Client: A helical lysine, ringed by my nanobody's tyrosines in the model, marks this site on a HIT family protein from the FCB group.

The target is: MNSTIKKFGYSENLIKEYDYWVVLYRPQQVTIGSLVIICKENKFNLGNLSKSAYVELKLVIQHVEKFLHKKLGADKINYIALMMVDPHVHFHVIPRYSCKIAINEKYYYDIYWPKPPNILGKIDINESEKLYLIKFFQNNF

The starting nanobody is: QVQLVESGGGLVQAGGSLRLSCAASGFTSSPSYMAWYRQAPGKEREWVAAIYILTSLIKYADSVKGRFTISRDNAKNTVYLQMNSLKPEDTAVYYCYVYGDEDYWGQGTQVTVSA

Co-folded model of the target and the binder:
């Protein structure tokens, strides 16, 4: 398990595990439903991943998109690969919403729609809400 | 086995109304998304309206906002499309779509709006 996976809170934040990838609840929710897709390979550049990792990534992306589009109601999905501080190949997955959505009687907004997301920002989510959301994502992914 | 049965299509004059129904049965898991799509001759199938069950969200295509209303009957697992102020450009085959663990499509019901 590479250090980037550990830093994003593997175990507690795990939504789904694959052979070459993990999908985690993003600890700081930029918009509700923000995820991190992290490669299990110890690679630092997109071009260095195995062919098998890329083949599986197509499936992972399809599952992520079905979840975000069909279950949460995201209008668009932004994928952002930086690898500046956390060096292993990973994608921040930021669902984008043109209107509010409700989960567990709380409303969530994408205040930057349709402009680029503020990836340094976060929604205020307390510990009990976080535990609910992780379970909710796990059950519906 | 999953079945989606659409009804309520027909011929109507411009300015008229129709109500489409889609009865859904045979699901092993609860649906999370119920929608209507339509396809006019020679055109691609386009999304019309949807209910996102998990997030209490209802969305409409811009072309139908204010004229169409999507609703569902929780007890019967049925989704409806109330179509008011119909225009000739609303002429199409209307398809019910439901998503749970897989994609399911109905057979389609024809709506024809005469001038």
């Amino acid at each position: 398990m590479n250090s980037t996976i550990k830093k994003f809170g593997y175990s507690e934040n795990l939504i789904k595990e694959y052979d070459y990838w993990v999908v985690l609840y993003r600890p700081q929710q930029v918009t509700i439903g923000s995820l991190v897709i992290i490669c299990k390979e110890n690679k630092f550049n997109l071009g260095n991943l195995s062919k098998s990792a890329y083949v599986e990534l197509k499936l992972v992306i399809q599952h992520v998109e079905k979840f975000l589009h069909k279950k949460l109601g995201a209008d668009k999905i932004n994928y952002i690969a930086l690898m500046m501080v956390d060096p292993h190949v990973h994608f921040h997955v930021i669902p984008r919403y043109s209107c509010k959505i409700a989960i567990n009687e709380k409303y969530y907004y994408d205040i930057y729609w349709p402009k680029p997301p503020n990836i340094l920002g976060k929604i205020d989510i307390n510990e009990s809400e976080k535990l609910y959301l992780i379970k909710f994502f796990q059950n519906n992914f | 086995q999953v079945q989606l049965v659409e009804s309520g299509g027909g011929l109507v004059q411009a300015g008229g109304s129709l109500r489409l129904s889609c009865a859904a049965s045979g699901f092993t898991s609860s649906p999370s998304y119920m929608a209507w799509y339509r396809q006019a001759p020679g055109k691609e199938r386009e999304w019309v309206a949807a209910i996102y069950i998990l997030t209490s969200l209802i969305k409409y295509a811009d072309s139908v906002k204010g004229r169409f209303t999507i609703s569902r009957d929780n007890a019967k697992n049925t989704v409806y499309l109330q179509m008011n102020s119909l225009k000739p450009e609303d002429t199409a085959v209307y398809y019910c779509y439901v998503y749970g663990d897989e994609d399911y499509w109905g057979q389609g019901t024809q709506v024809t709006v005469s001038a």

Consultant: That is target K70, numbering each chain sequentially rather than by an antibody scheme. Every structure and outcome here comes from prediction, with no assay behind it.

Client: What does D101N do in the binder's CDR3?

Consultant: The modelled interface deteriorates. Neither side chain holds a steady target contact, so the cause is unclear. Elsewhere, binder L54 trades target K71 and N140 for L72 and I103, and binder Y97 leaves target K70. The starting design remains the current lead.

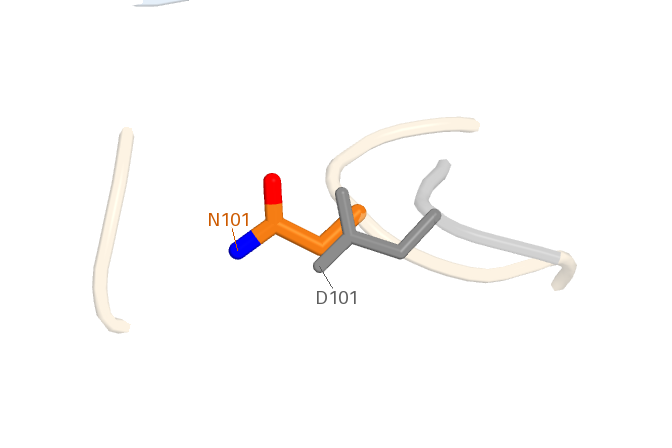
D101N, with no target residue near enough to draw; close-ups show old side chains gray, new ones orange and target residues blue. Throughout, dashed lines are the polar contacts of just the one model drawn; some don't hold up in repeat predictions, and the text doesn't count them.

Client: And K59R, in CDR2?

Consultant: Again the predicted interface deteriorates, so lysine stays. Both residues hydrogen-bond to the target's G73 backbone and form a salt bridge with its D75. Arginine even adds a hydrogen bond to target S98, so the contacts don't explain the decline.

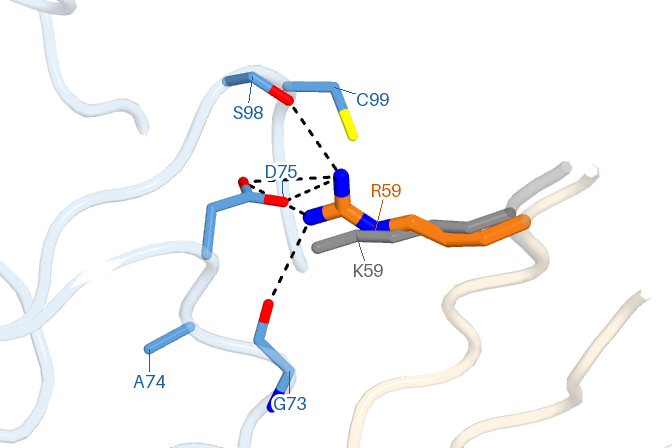
K59R beside target G73, D75 and S98.

Client: What about L54F, in the same loop?

Consultant: The modelled interface improves, making this variant the current lead. Leucine lies against target K71, F136 and N140. Phenylalanine keeps F136 and reaches target L72, I103, Y132 and L133, so the larger ring probably fills a hydrophobic pocket better. Nearby, binder S56 gains a hydrogen bond to the target's A102 backbone.

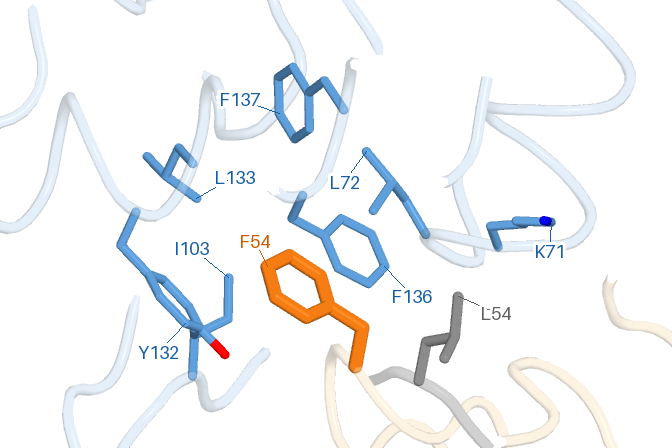
L54F among target L72, I103, Y132, L133 and F136.

Client: How does S32A fare in CDR1?

Consultant: The modelled interface holds about level, and the mutation isn't kept. Alanine rests against target K71 as serine does, suggesting that the hydroxyl contributes little.

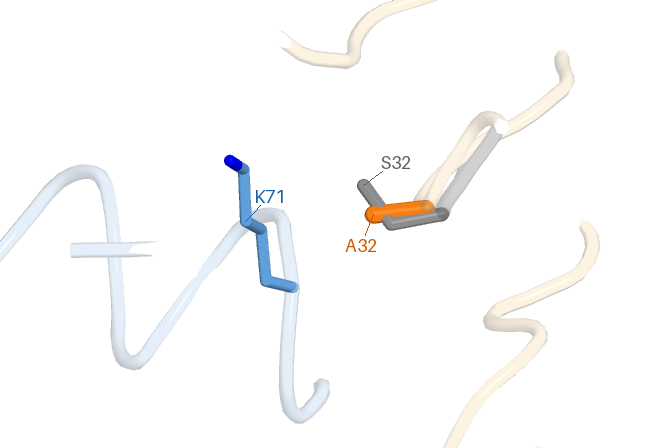
S32A next to target K71.

Client: Suppose Y33N in CDR1 comes with F54G?

Consultant: The modelled interface deteriorates sharply, and both are dropped. The nanobody can't be placed reliably, so its new contacts are unknown. The pair removes one ring from target K70 and another from the pocket. An emptied pocket is a plausible cause, but neither mutation is isolated.

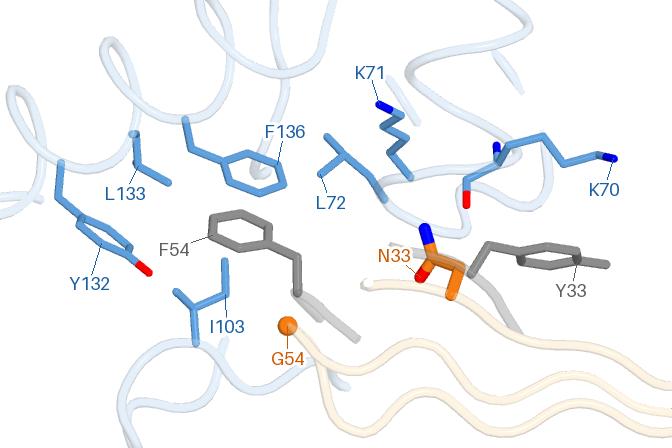
F54G and Y33N laid onto the earlier design's pose, with target K70, L72, I103 and F136.

Client: And Y52N with F54W, both in CDR2?

Consultant: Here too the predicted interface deteriorates greatly, leaving the current lead in place. No trustworthy pose emerges. Asparagine removes the ring covering target K70 and G73, while tryptophan may be too bulky for the pocket; either could be responsible.

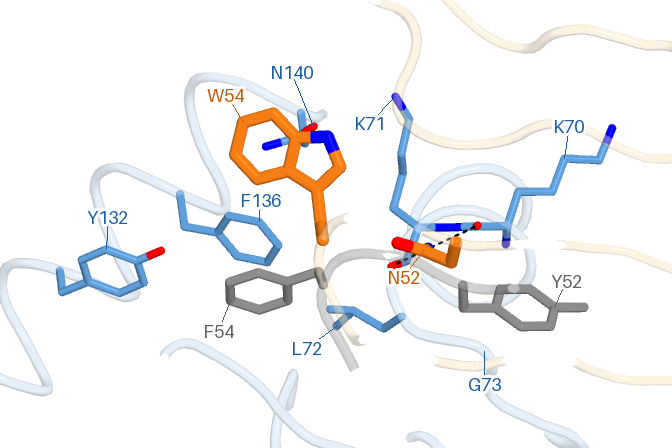
F54W and Y52N with target K70, G73, Y132 and F136.

Client: What happens with S32F plus Y52F?

Consultant: Little changes overall in the modelled interface, and neither carries forward. Binder F32 keeps target K71 and adds F136 and N140, while binder F52 still covers target K70 and G73. Losses may offset the additions: binder Y33 leaves target K70, and binder G100 loses a backbone hydrogen bond to target K71.

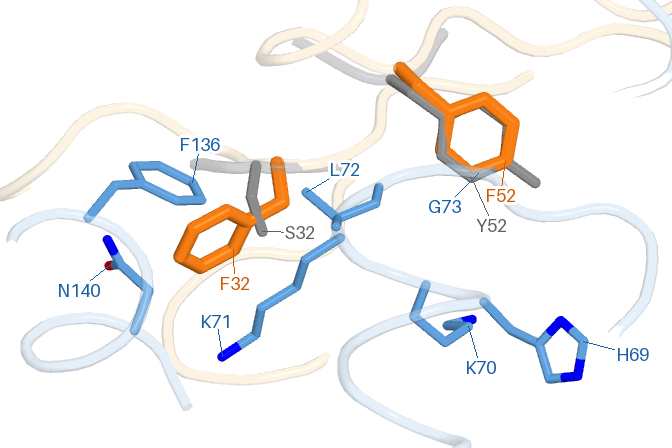
Y52F and S32F near target K70, K71, G73, F136 and N140.

Client: How about F54Y with L57Q, also in CDR2?

Consultant: The modelled interface deteriorates, so the pair is set aside. Tyrosine gives up most of the pocket, lying against target K71 and F136 and hydrogen-bonding to N140. Glutamine keeps target I101 and bonds to the L72 backbone, but loses leucine's contacts with target G73 and Y97. Binder T55 and S56 also lose hydrogen bonds to the target backbone.

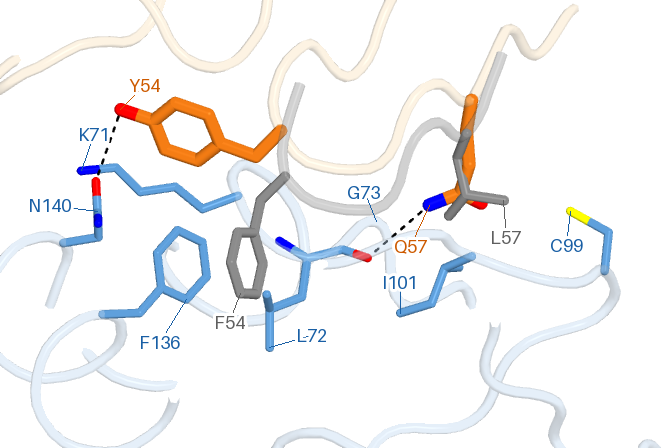
F54Y and L57Q with target K71, L72, I101, F136 and N140.

Client: And F54Y alone?

Consultant: The predicted interface deteriorates severely, and F54 stays. There is no dependable pose to inspect. The only addition is a hydroxyl, so I infer that the pocket tolerates that polar bulk poorly, which fits tyrosine's displacement in the previous variant.

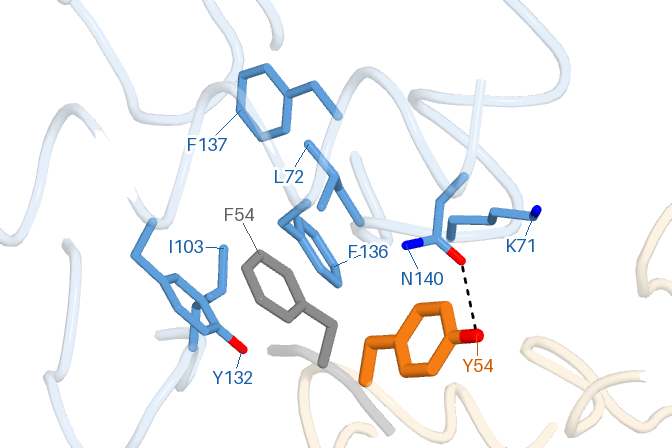
F54Y with target L72, I103, Y132 and F136.

Client: What if F54Y is paired with Y97L in the binder's CDR3?

Consultant: Against the current lead, the modelled interface again deteriorates steeply, and neither is kept. The placement is too uncertain to give new contacts. Binder Y97 only grazes target K70 beforehand, and F54Y already causes a large decline alone, so leucine's effect can't be judged.

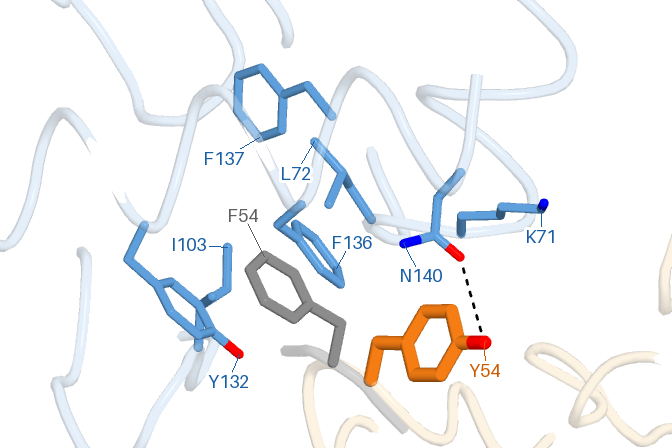
F54Y in the variant with Y97L, near target L72, I103 and F136.

Client: What does Y52R do?

Consultant: It makes the modelled interface deteriorate, so tyrosine remains. Arginine keeps target K70 and G73, adds K71, and hydrogen-bonds to the backbones of H69 and K70, while binder L57 loses target Y97. A positive charge beside the target's lysines may cost more than those bonds return.

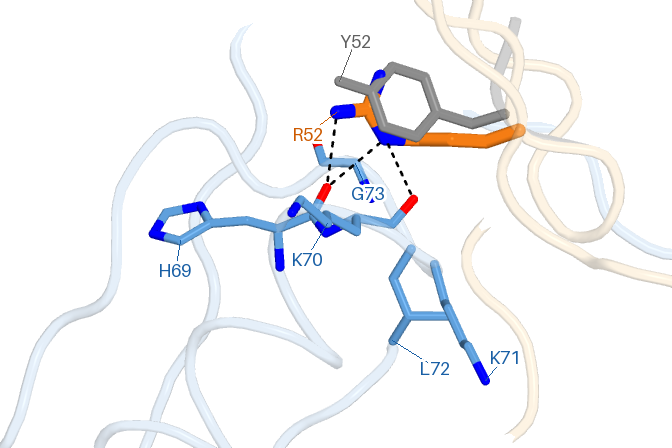
Y52R alongside target H69, K70, K71 and G73.

Client: And Y33Q together with D101N?

Consultant: The modelled interface improves, and both join F54 in the current lead. Where tyrosine leans on target K70, glutamine hydrogen-bonds to its backbone. Binder N101 just brushes target K71, binder D103 gains a salt bridge with target K70, and binder Y52 picks up target L72. Crediting glutamine is tempting, but D101N's earlier decline comes in a design with L54, and Y33Q never appears alone.

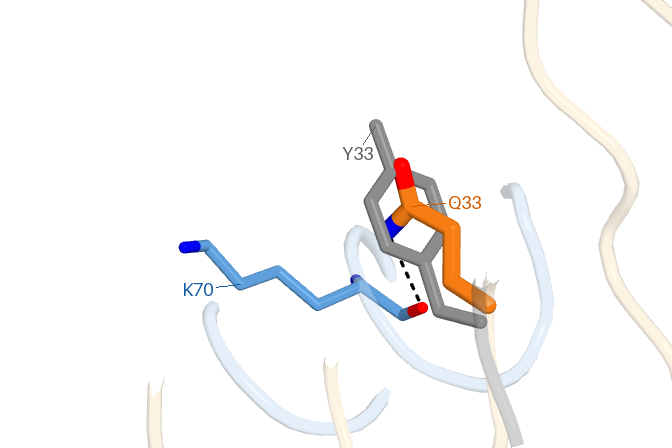
Y33Q beside target K70.

Client: What about S56G in CDR2 with G100T in CDR3?

Consultant: The predicted interface is essentially unchanged, and the current lead stands. Glycine loses serine's hydrogen bond to target A102 and hardly reaches that residue. Threonine preserves the bond to target K71, which uses the binder's backbone. Both mutations may be tolerated, or their effects may cancel.

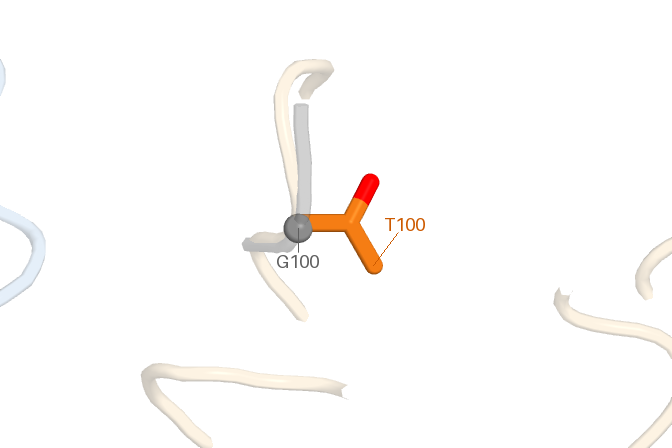
G100T, with no target residue close enough to draw.

Client: How does Y52F do by itself?

Consultant: The modelled interface stays about even, so Y52 is retained. Either ring covers target K70, L72 and G73, suggesting that the aromatic surface matters more than the hydroxyl.

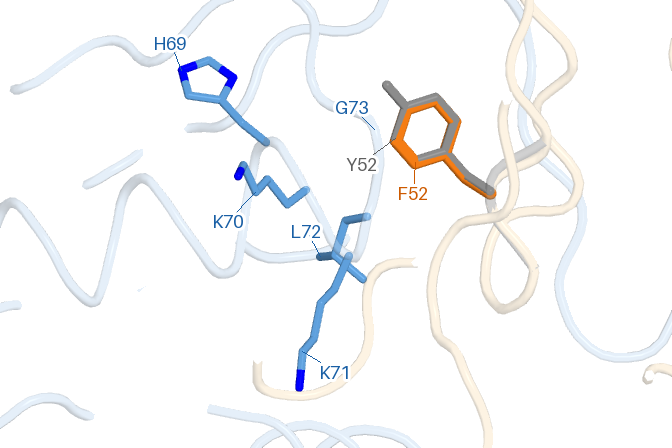
Y52F against target K70, L72 and G73.

Client: And S32N with Y99D in CDR3?

Consultant: With this pair the modelled interface deteriorates, and neither is adopted. Asparagine keeps target K71 and adds a hydrogen bond to N140. Aspartate forms a salt bridge with target K71 but surrenders tyrosine's packing against K66 and K70. Lysine's long hydrocarbon stem may suit a ring better, though the mutations aren't separated.

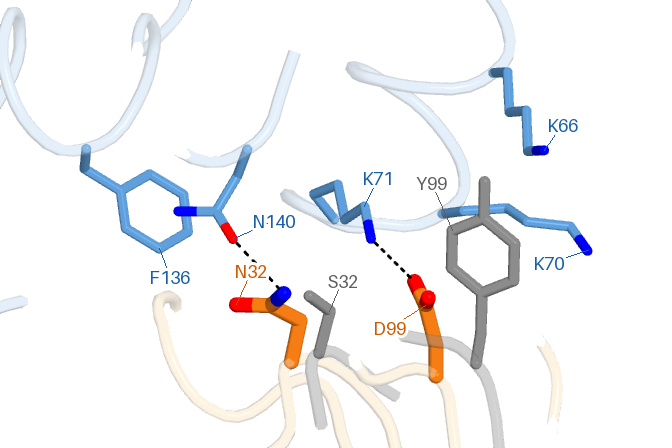
Y99D and S32N with target K66, K70, K71 and N140.

Client: Which design comes out best overall?

Consultant: The one carrying Y33Q, L54F and D101N, whose confidently predicted interface improves greatly on the start: QVQLVESGGGLVQAGGSLRLSCAASGFTSSPSQMAWYRQAPGKEREWVAAIYIFTSLIKYADSVKGRFTISRDNAKNTVYLQMNSLKPEDTAVYYCYVYGNEDYWGQGTQVTVSA

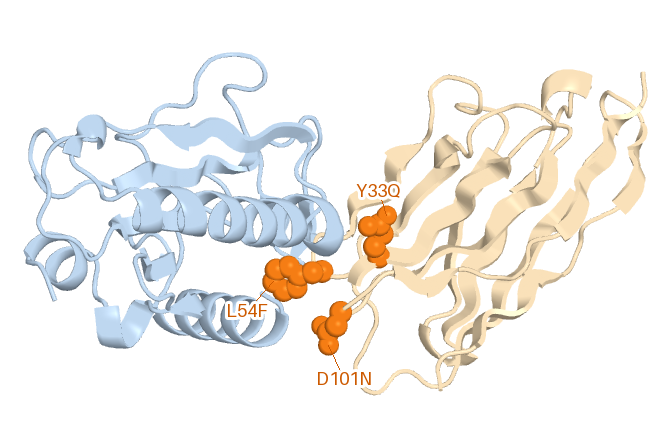
The final complex, target pale blue and binder pale orange, with side chains that differ from the start as orange spheres.

Client: So what does this target want from a binder?

Consultant: The predictions favor phenylalanine at binder position 54, in the pocket formed by target L72, I103, Y132, L133 and F136. Beside it, binder T55 hydrogen-bonds to the target backbone, L57 supplies nonpolar packing, and K59 pairs with target D75. Around the target's lysine-rich helix, they favor aromatic rings at binder 52 and 99, Q33 together with N101, and an acidic D103 facing target K70. Binder position 32 appears more forgiving.

They disfavor tyrosine at binder 54, arginine at 52 or 59, and the combinations carrying glycine or tryptophan at 54 or aspartate at 99. An added hydrogen bond or salt bridge is no guarantee of a better modelled interface, especially when it displaces a well-packed ring.